A nanobody against an Acinetobacter acyl carrier protein dehydratase

A histidine on one of the target's helices marks this site, with a strand carrying leucine and isoleucine nearby and two phenylalanines close at hand. The target is 3-hydroxymyristoyl/3-hydroxydecanoyl-(acyl carrier protein) dehydratase from Acinetobacter, and the binder is a nanobody. Every structure and every change in binding described here is computed, not measured.

Target sequence: MSAYIPHSNLIKSNDQQFLFSARLDAGLKAFAGHFPNCPVFPGVAQIAMVKAIVEEHFANFQDLEKIEQLRFQGFIFPEQDIFIQIEPQDHSIQFKVSNAMQEPLASGRMMFKTQLAAQSTMSTQHASSQELMH

Starting nanobody: EVQLQASGGGLVQPGGSLRLSCAASGITGRITAMSWYRQAPGKQREVVATINSNGGTYYQDSVEGRFTISRDMAKNTVYLQMNSLKPEDTAVYFCNAFVPGMPPKNYWGQGTQVTVSS

Predicted starting complex, target first:
């Protein structure tokens, strides 16, 4: 059974930036029907790939609200190595996908639901519970 | 309370071998990757090799084919087998453990010195 999207591996990390790699095996199901004689990794699959990285290594996607500034800047082909840079911020994750020559292929910002309810429960004069659910 | 204890460094002649090990203790939660980094005097710390919990590995171009990263999941221990050592491999080697989160946590060891000199 072939997978829909590639497996991604962490390469390196520092305090603010996290770099992953993936290999676009020609047998991936995301290439099916996209397109005869010109297989291309579709934008929906690119988002699914980044989403899988985020769920594995960062945040639960149940809190994802929207994706801003989504750009697809180049085609992604079978048997290509690609690199995914992730930069988390307070309520968002910036992502950038590039090829082995560091040319941009896609980018965007995943916005998570805010912690406004948690902030409102921080009333200092209230004796009620302040537990947050996972 | 979190400790990454790196060992196995030393002085070796060019062409020699060393095996580094790093045991992680006190980490609560899943470790999804462990890495070796190195830093030569006056240089920035750079990744040498990473092993992911799924078994996937990464090697810096300059060490690929000479170094092998491996792990013992039962002991939360990562190893770096270093063969065909060269003077440019001289550095302090640091281990790192990566724990998922928002943001994820990087835990660092104190490092072990590797010196390759004739």

Numbering runs sequentially along each chain, without an antibody scheme. Substitutions are always in the nanobody, and each step is made on, and compared with, the best design so far.

Step 1 changes Asn52 to Gln and Met102 to Arg. Asn52, in CDR2, lies against target Asn9 and Leu10 and hydrogen bonds to the Leu10 backbone, while Met102, in CDR3, rests on target Phe58, Pro88 and Ile93. Predicted affinity is far lower, with no reliable binding mode. A longer amide could overshoot the backbone, or a charge could sit poorly among nonpolar groups, but the two effects cannot be separated.

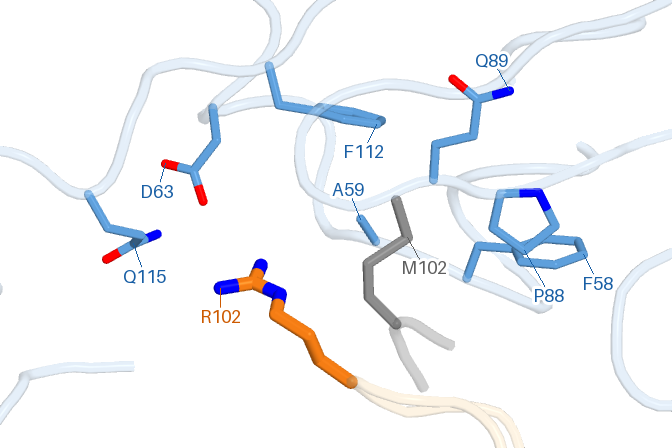
Met102 to Arg, overlaid on the earlier pose near target Phe58 and Pro88, with the old side chain gray, the new one orange and target residues blue. These views use one predicted model apiece and draw its polar contacts as dashes; only those that persist from model to model count as bonds in the text.

Step 2 changes Gly101 to Ser. This CDR3 glycine makes a backbone-to-backbone hydrogen bond with target His57. The substitution is computed to be strongly unfavorable, and the nanobody finds no settled position. The loop may need the close approach or backbone angles that glycine allows.

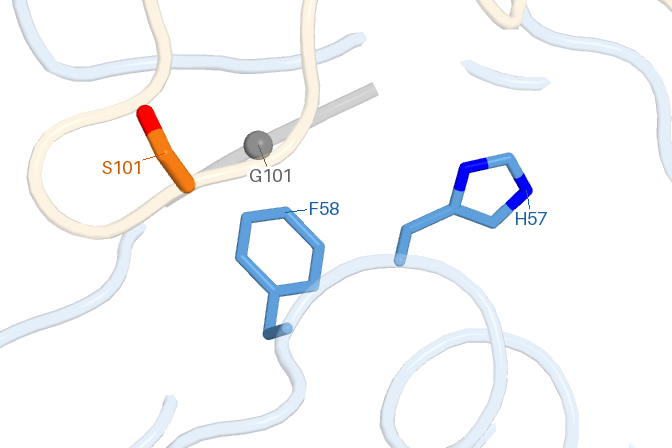
Gly101 to Ser beside target His57 and Phe58.

Step 3 pairs Asn52 to Tyr with Phe98 to Leu. Asn52 holds the target's Leu10 backbone, and Phe98, in CDR3, sits among target Leu10, Ser13, Phe18 and His57. The pair underperforms badly in silico, leaving the complex poorly defined. Either a ring crowding the target strand or a smaller residue underfilling the patch could be responsible.

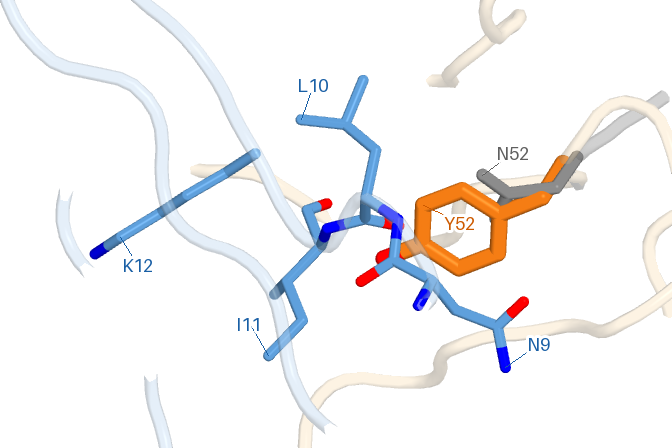
Asn52 to Tyr, overlaid on the earlier pose along target Asn9 to Lys12.

Step 4 changes Pro104 to Leu, where the CDR3 proline leans on target Phe18 and Phe58. This is expected to hurt greatly, and no dependable pose emerges. Since leucine is also nonpolar, the proline probably contributes through its compact shape or its restraint of the loop.

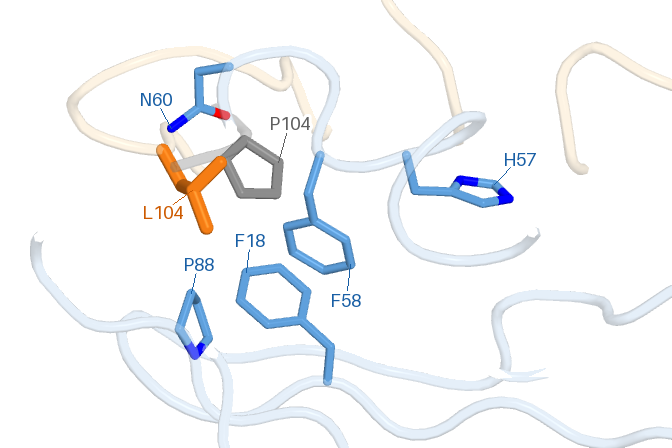
Pro104 to Leu near target Phe18 and Phe58.

Step 5 changes Gly101 to Leu, at the backbone link to target His57. Predicted affinity falls sharply, and the binding geometry is uncertain. With polar and nonpolar replacements faring alike, having a side chain at all seems to be the difficulty.

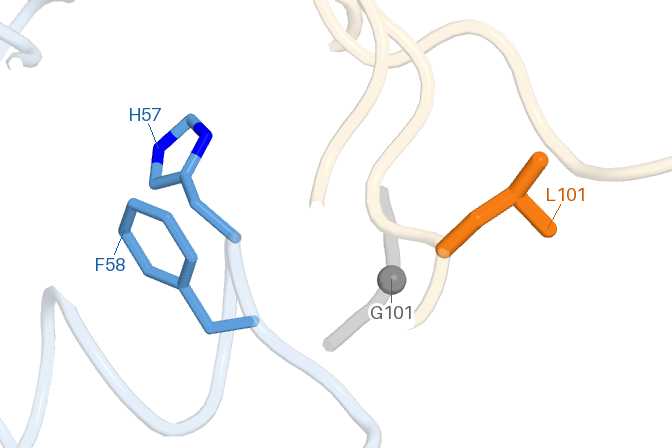
Gly101 to Leu beside target His57 and Phe58.

Step 6 combines Gly56 to Phe with Pro104 to Thr. Gly56, in CDR2, only grazes target Asn9, whereas Pro104 meets target Phe18 and Phe58. The combination is computed to be highly unfavorable and yields no trustworthy complex. Losing the proline might suffice, given step 4, so the new phenylalanine cannot be judged.

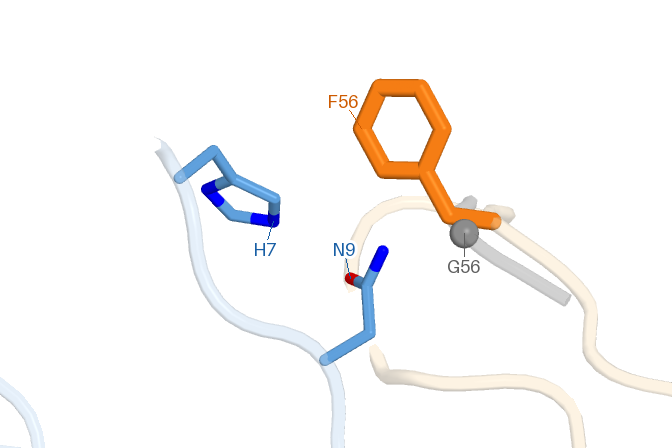
Gly56 to Phe, overlaid on the earlier pose near target His7 and Asn9.

Step 7 changes Phe98 to Trp and Asn106 to Lys. Phe98 fills the patch between target Leu10 and His57, and Asn106, also in CDR3, hydrogen bonds to target Ser13. The variant underperforms in silico. Trp98 keeps target Leu10 and Phe18 but loses Ser13 and His57, and Lys106 merely brushes target Ser13 and Asn14. Although the nanobody's Thr32 gains packing against target His57, both new side chains seem too large to reproduce the old fit.

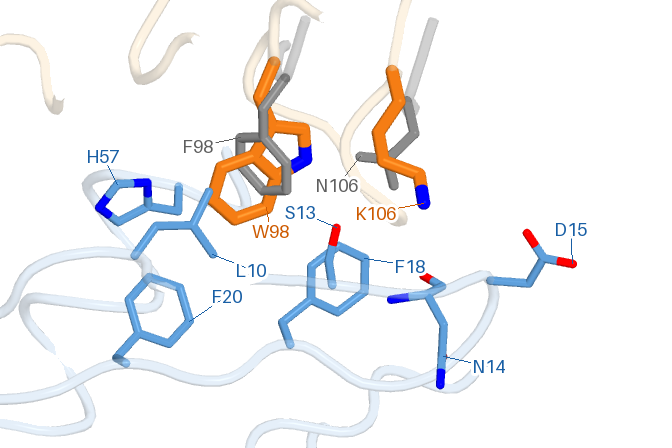
Phe98 to Trp and Asn106 to Lys around target Leu10, Ser13, Phe18 and His57.

Step 8 changes Gly101 to Tyr, replacing the backbone partner of target His57. Predicted affinity is lower. The pose moves, the bond disappears, and Tyr101 just skims target Asn60. Phe98 leaves target Ser13, and Met102 trades target Pro88 and Ile93 for Leu116. A side chain again appears to disturb the loop, though the contacts do not explain why tyrosine costs less than serine.

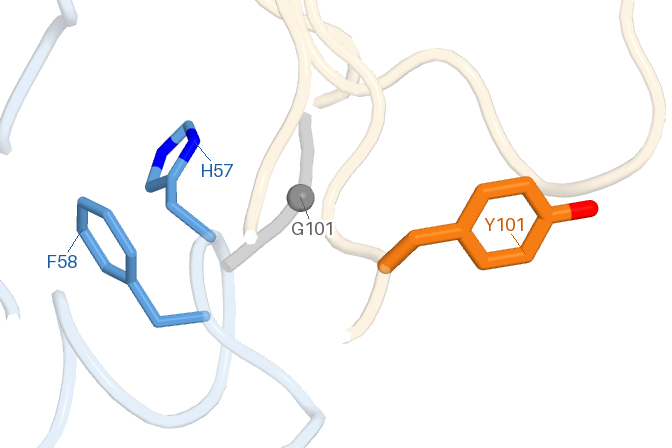
Gly101 to Tyr beside target His57 and Phe58.

Step 9 changes Thr32 to Val and Pro104 to His. Thr32, in CDR1, hydrogen bonds to target His57, and Pro104 lies on target Phe18 and Phe58. Together they are expected to hurt severely, and the nanobody cannot be placed with confidence. Valine lacks the bonding hydroxyl and histidine lacks proline's rigidity, so either may contribute.

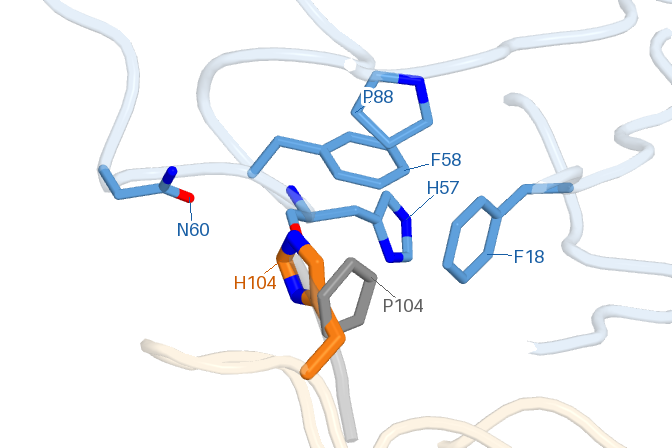
Pro104 to His near target Phe18, His57 and Phe58.

Step 10 joins Asn52 to Tyr with Gly101 to Gln. The old residues bond to the target backbone at Leu10 and His57, respectively. The variant underperforms by a wide margin in silico, with no convincing pose. Both bonds are plausibly at risk, and neither substitution can be singled out.

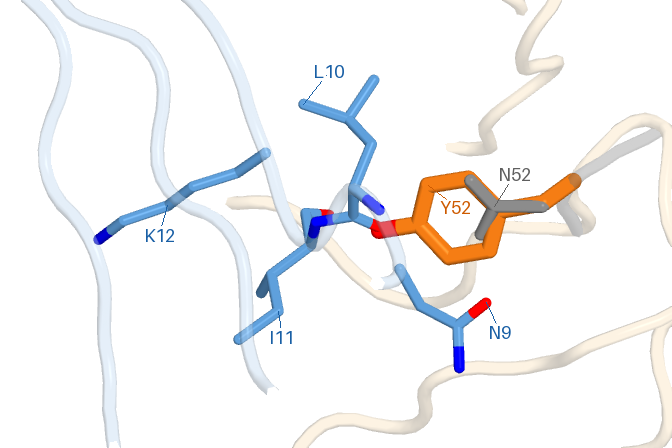
Asn52 to Tyr, overlaid on the earlier pose by target Asn9, Leu10 and Ile11.

Step 11 changes Arg30 to Tyr and Met102 to Phe. Arg30, in CDR1, hydrogen bonds to the backbone of target Glu56, and Met102 touches target Phe58, Pro88 and Ile93. Predicted affinity is much lower. In a displaced pose, Tyr30 has no lasting partner, Phe102 meets target Phe58, Phe61 and Leu116, and Asn52 stops packing against target Leu10. The new nonpolar contacts apparently fail to offset what is lost.

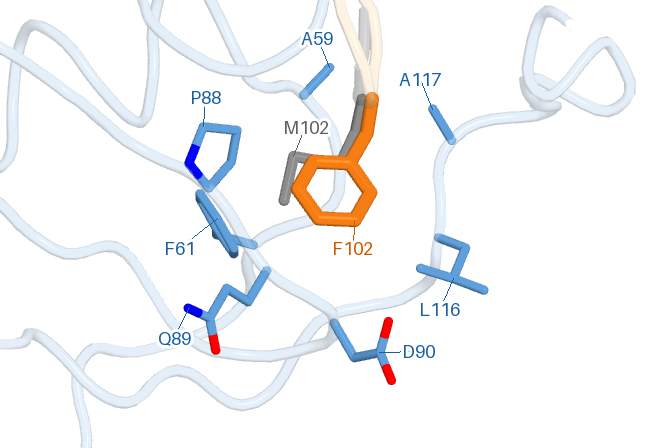
Met102 to Phe near target Phe61, Pro88 and Leu116, with the old binder overlaid on the new pose.

Step 12 changes Thr50 to Asp. This CDR2 threonine hydrogen bonds to the backbone of target Ile11. The result is computed to be very unfavorable, with no clear binding mode. Aspartate cannot normally donate a hydrogen bond as threonine does, and burying its charge against the strand is probably costly.

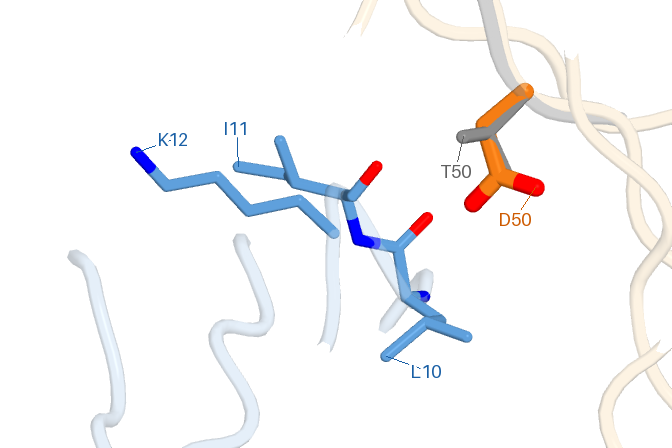
Thr50 to Asp, overlaid on the earlier pose beside target Leu10, Ile11 and Lys12.

Step 13 changes Phe98 to Tyr, at the ring surrounded by target Leu10, Ser13, Phe18 and His57. It outperforms in silico and becomes the best design so far. Tyr98 keeps all those neighbors and adds a hydrogen bond to target His57. Gly101 gains a backbone bond with target Ala59, Asn106 settles against target Ser13, and Met102 exchanges target Pro88 and Ile93 for Asn60. Tyrosine likely suits the patch because it preserves the ring's fit while offering the histidine a hydroxyl.

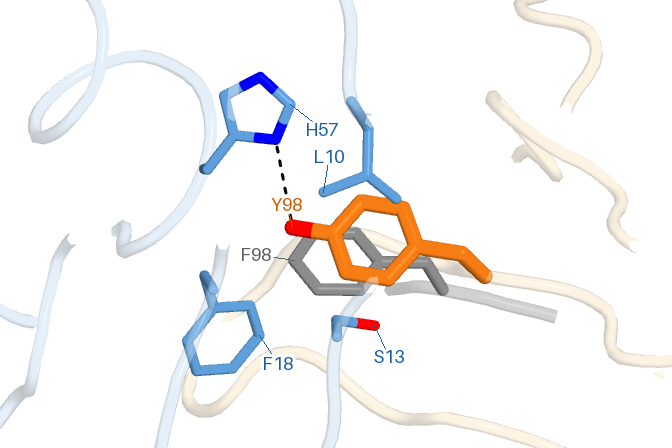
Phe98 to Tyr among target Leu10, Ser13, Phe18 and His57.

Step 14, on the Tyr98 design, changes Ala33 to Val. This CDR1 alanine touches target Leu10. The substitution is expected to hurt. Val33 still reaches that leucine, but Tyr98 and Asn106 lose their packing against target Ser13, suggesting that the extra bulk props the surfaces apart.

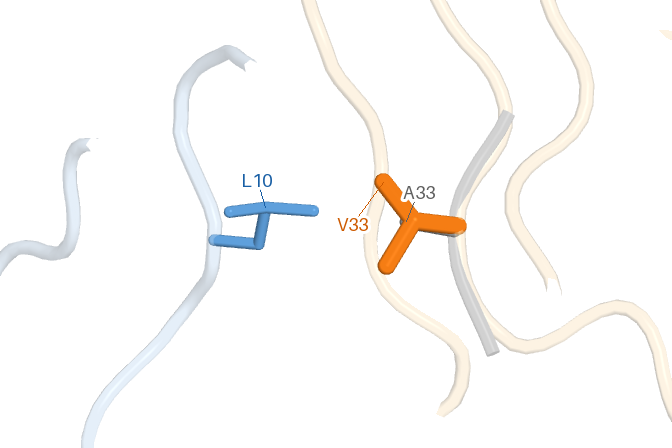
Ala33 to Val against target Leu10.

Step 15 changes Tyr58 to Val and Pro100 to Lys. Tyr58, in CDR2, covers target Ile11, and Pro100, in CDR3, rests against target His57. Predicted affinity drops steeply, and the pose is unresolved. Valine may be too short and lysine may loosen the loop, but their shares are unknown.

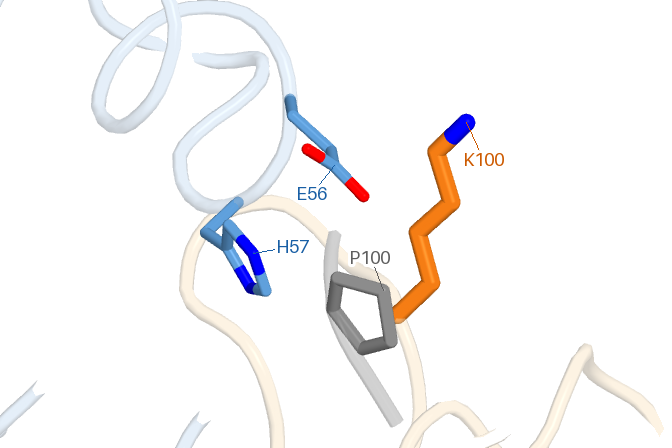
Pro100 to Lys, overlaid on the earlier pose near target Glu56 and His57.

Step 16 changes Met102 to Tyr and Pro103 to Ser. Met102 now lies on target Ala59 and Asn60, and Pro103 scarcely reaches that asparagine. The pair is computed to be favorable and is carried forward with Tyr98. Tyr102 makes backbone-to-backbone bonds with target Ala59 and Asn60, lies along target Asn60, Leu116, Ala117 and Ala118, and hydrogen bonds to the Ala117 backbone. Ser103 touches target Ala118, and Gly101 gives up its bond to target His57 for backbone bonds with Glu56 and Phe58. The loop seems to settle more closely along the target backbone, though neither substitution can take the credit alone.

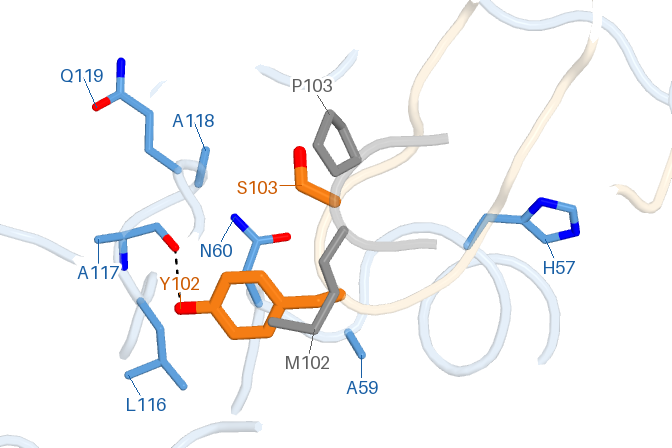
Met102 to Tyr and Pro103 to Ser near target Ala59, Asn60 and Leu116 to Ala118.

Step 17 changes Tyr102 to Arg, where the tyrosine spans target Ala59, Asn60 and Leu116 to Ala118. Predicted affinity is essentially unchanged, so tyrosine stays. Arg102 retains the backbone bonds to target Ala59 and Asn60 and still lies against Asn60 and Leu116, but contact with target Ala117 and Ala118 is lost, including that of Ser103. The backbone bonds therefore probably matter more than the ring's extra reach.

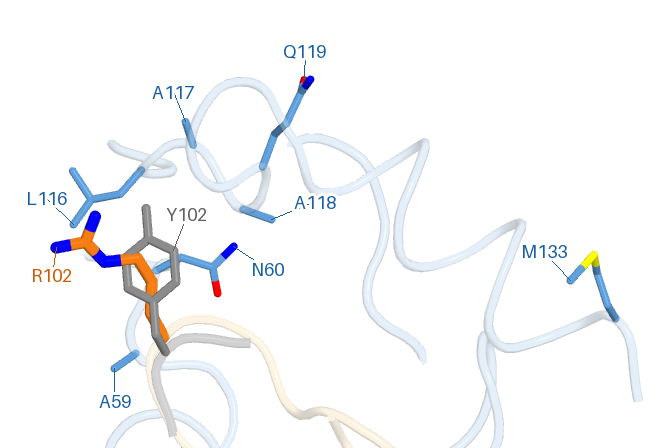
Tyr102 to Arg near target Ala59, Asn60 and Leu116 to Ala118.

Step 18 changes Asn52 to Phe. The asparagine sits against target Asn9 and bonds to the Leu10 backbone. The variant underperforms heavily in silico and has no credible pose. This lone substitution suggests that a small polar group is needed here, consistent with the earlier glutamine and tyrosine variants.

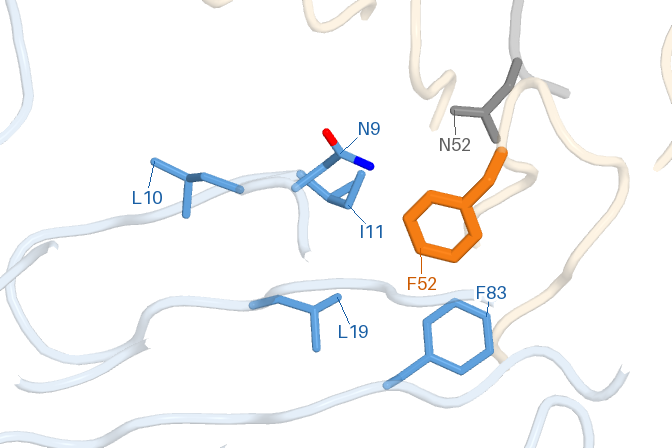
Asn52 to Phe near target Asn9, Leu10 and Ile11.

The best design overall comes from step 16 and carries Phe98 to Tyr, Met102 to Tyr and Pro103 to Ser. Its predicted affinity is far higher than that of the starting nanobody, and its interface is modelled with confidence.

Final nanobody: EVQLQASGGGLVQPGGSLRLSCAASGITGRITAMSWYRQAPGKQREVVATINSNGGTYYQDSVEGRFTISRDMAKNTVYLQMNSLKPEDTAVYFCNAYVPGYSPKNYWGQGTQVTVSS

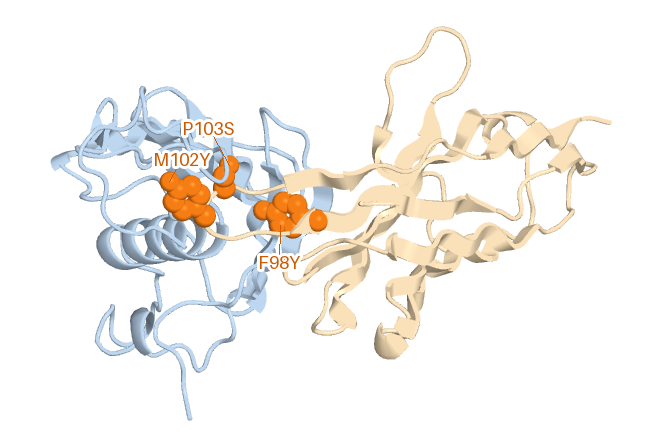
The whole final complex, with the target pale blue, the nanobody pale orange and the side chains that differ from the start as orange spheres.

Along the target strand from Asn9 to Ser13, the predictions favor small polar partners for the backbone, namely the nanobody's Thr50 and Asn52, with a small Ala33 against target Leu10. The nanobody's Tyr37, Val47, Asn54, Tyr58 and Asn106 complete that face, though none is tested alone. The patch formed by target Leu10, Phe18 and His57 favors Tyr98, a ring that can also hydrogen bond.

In CDR3, the predictions favor Gly101 for a close backbone approach to the target stretch from Glu56 to Ala59, and Pro104 against target Phe18 and Phe58. With Ser103 beside it, position 102 accepts tyrosine or arginine, both bonding through the backbone to target Ala59 and Asn60. What they disfavor in the nanobody is a side chain at 101, loss of the proline at 104, added bulk at 33 or 52, and a negative charge at 50.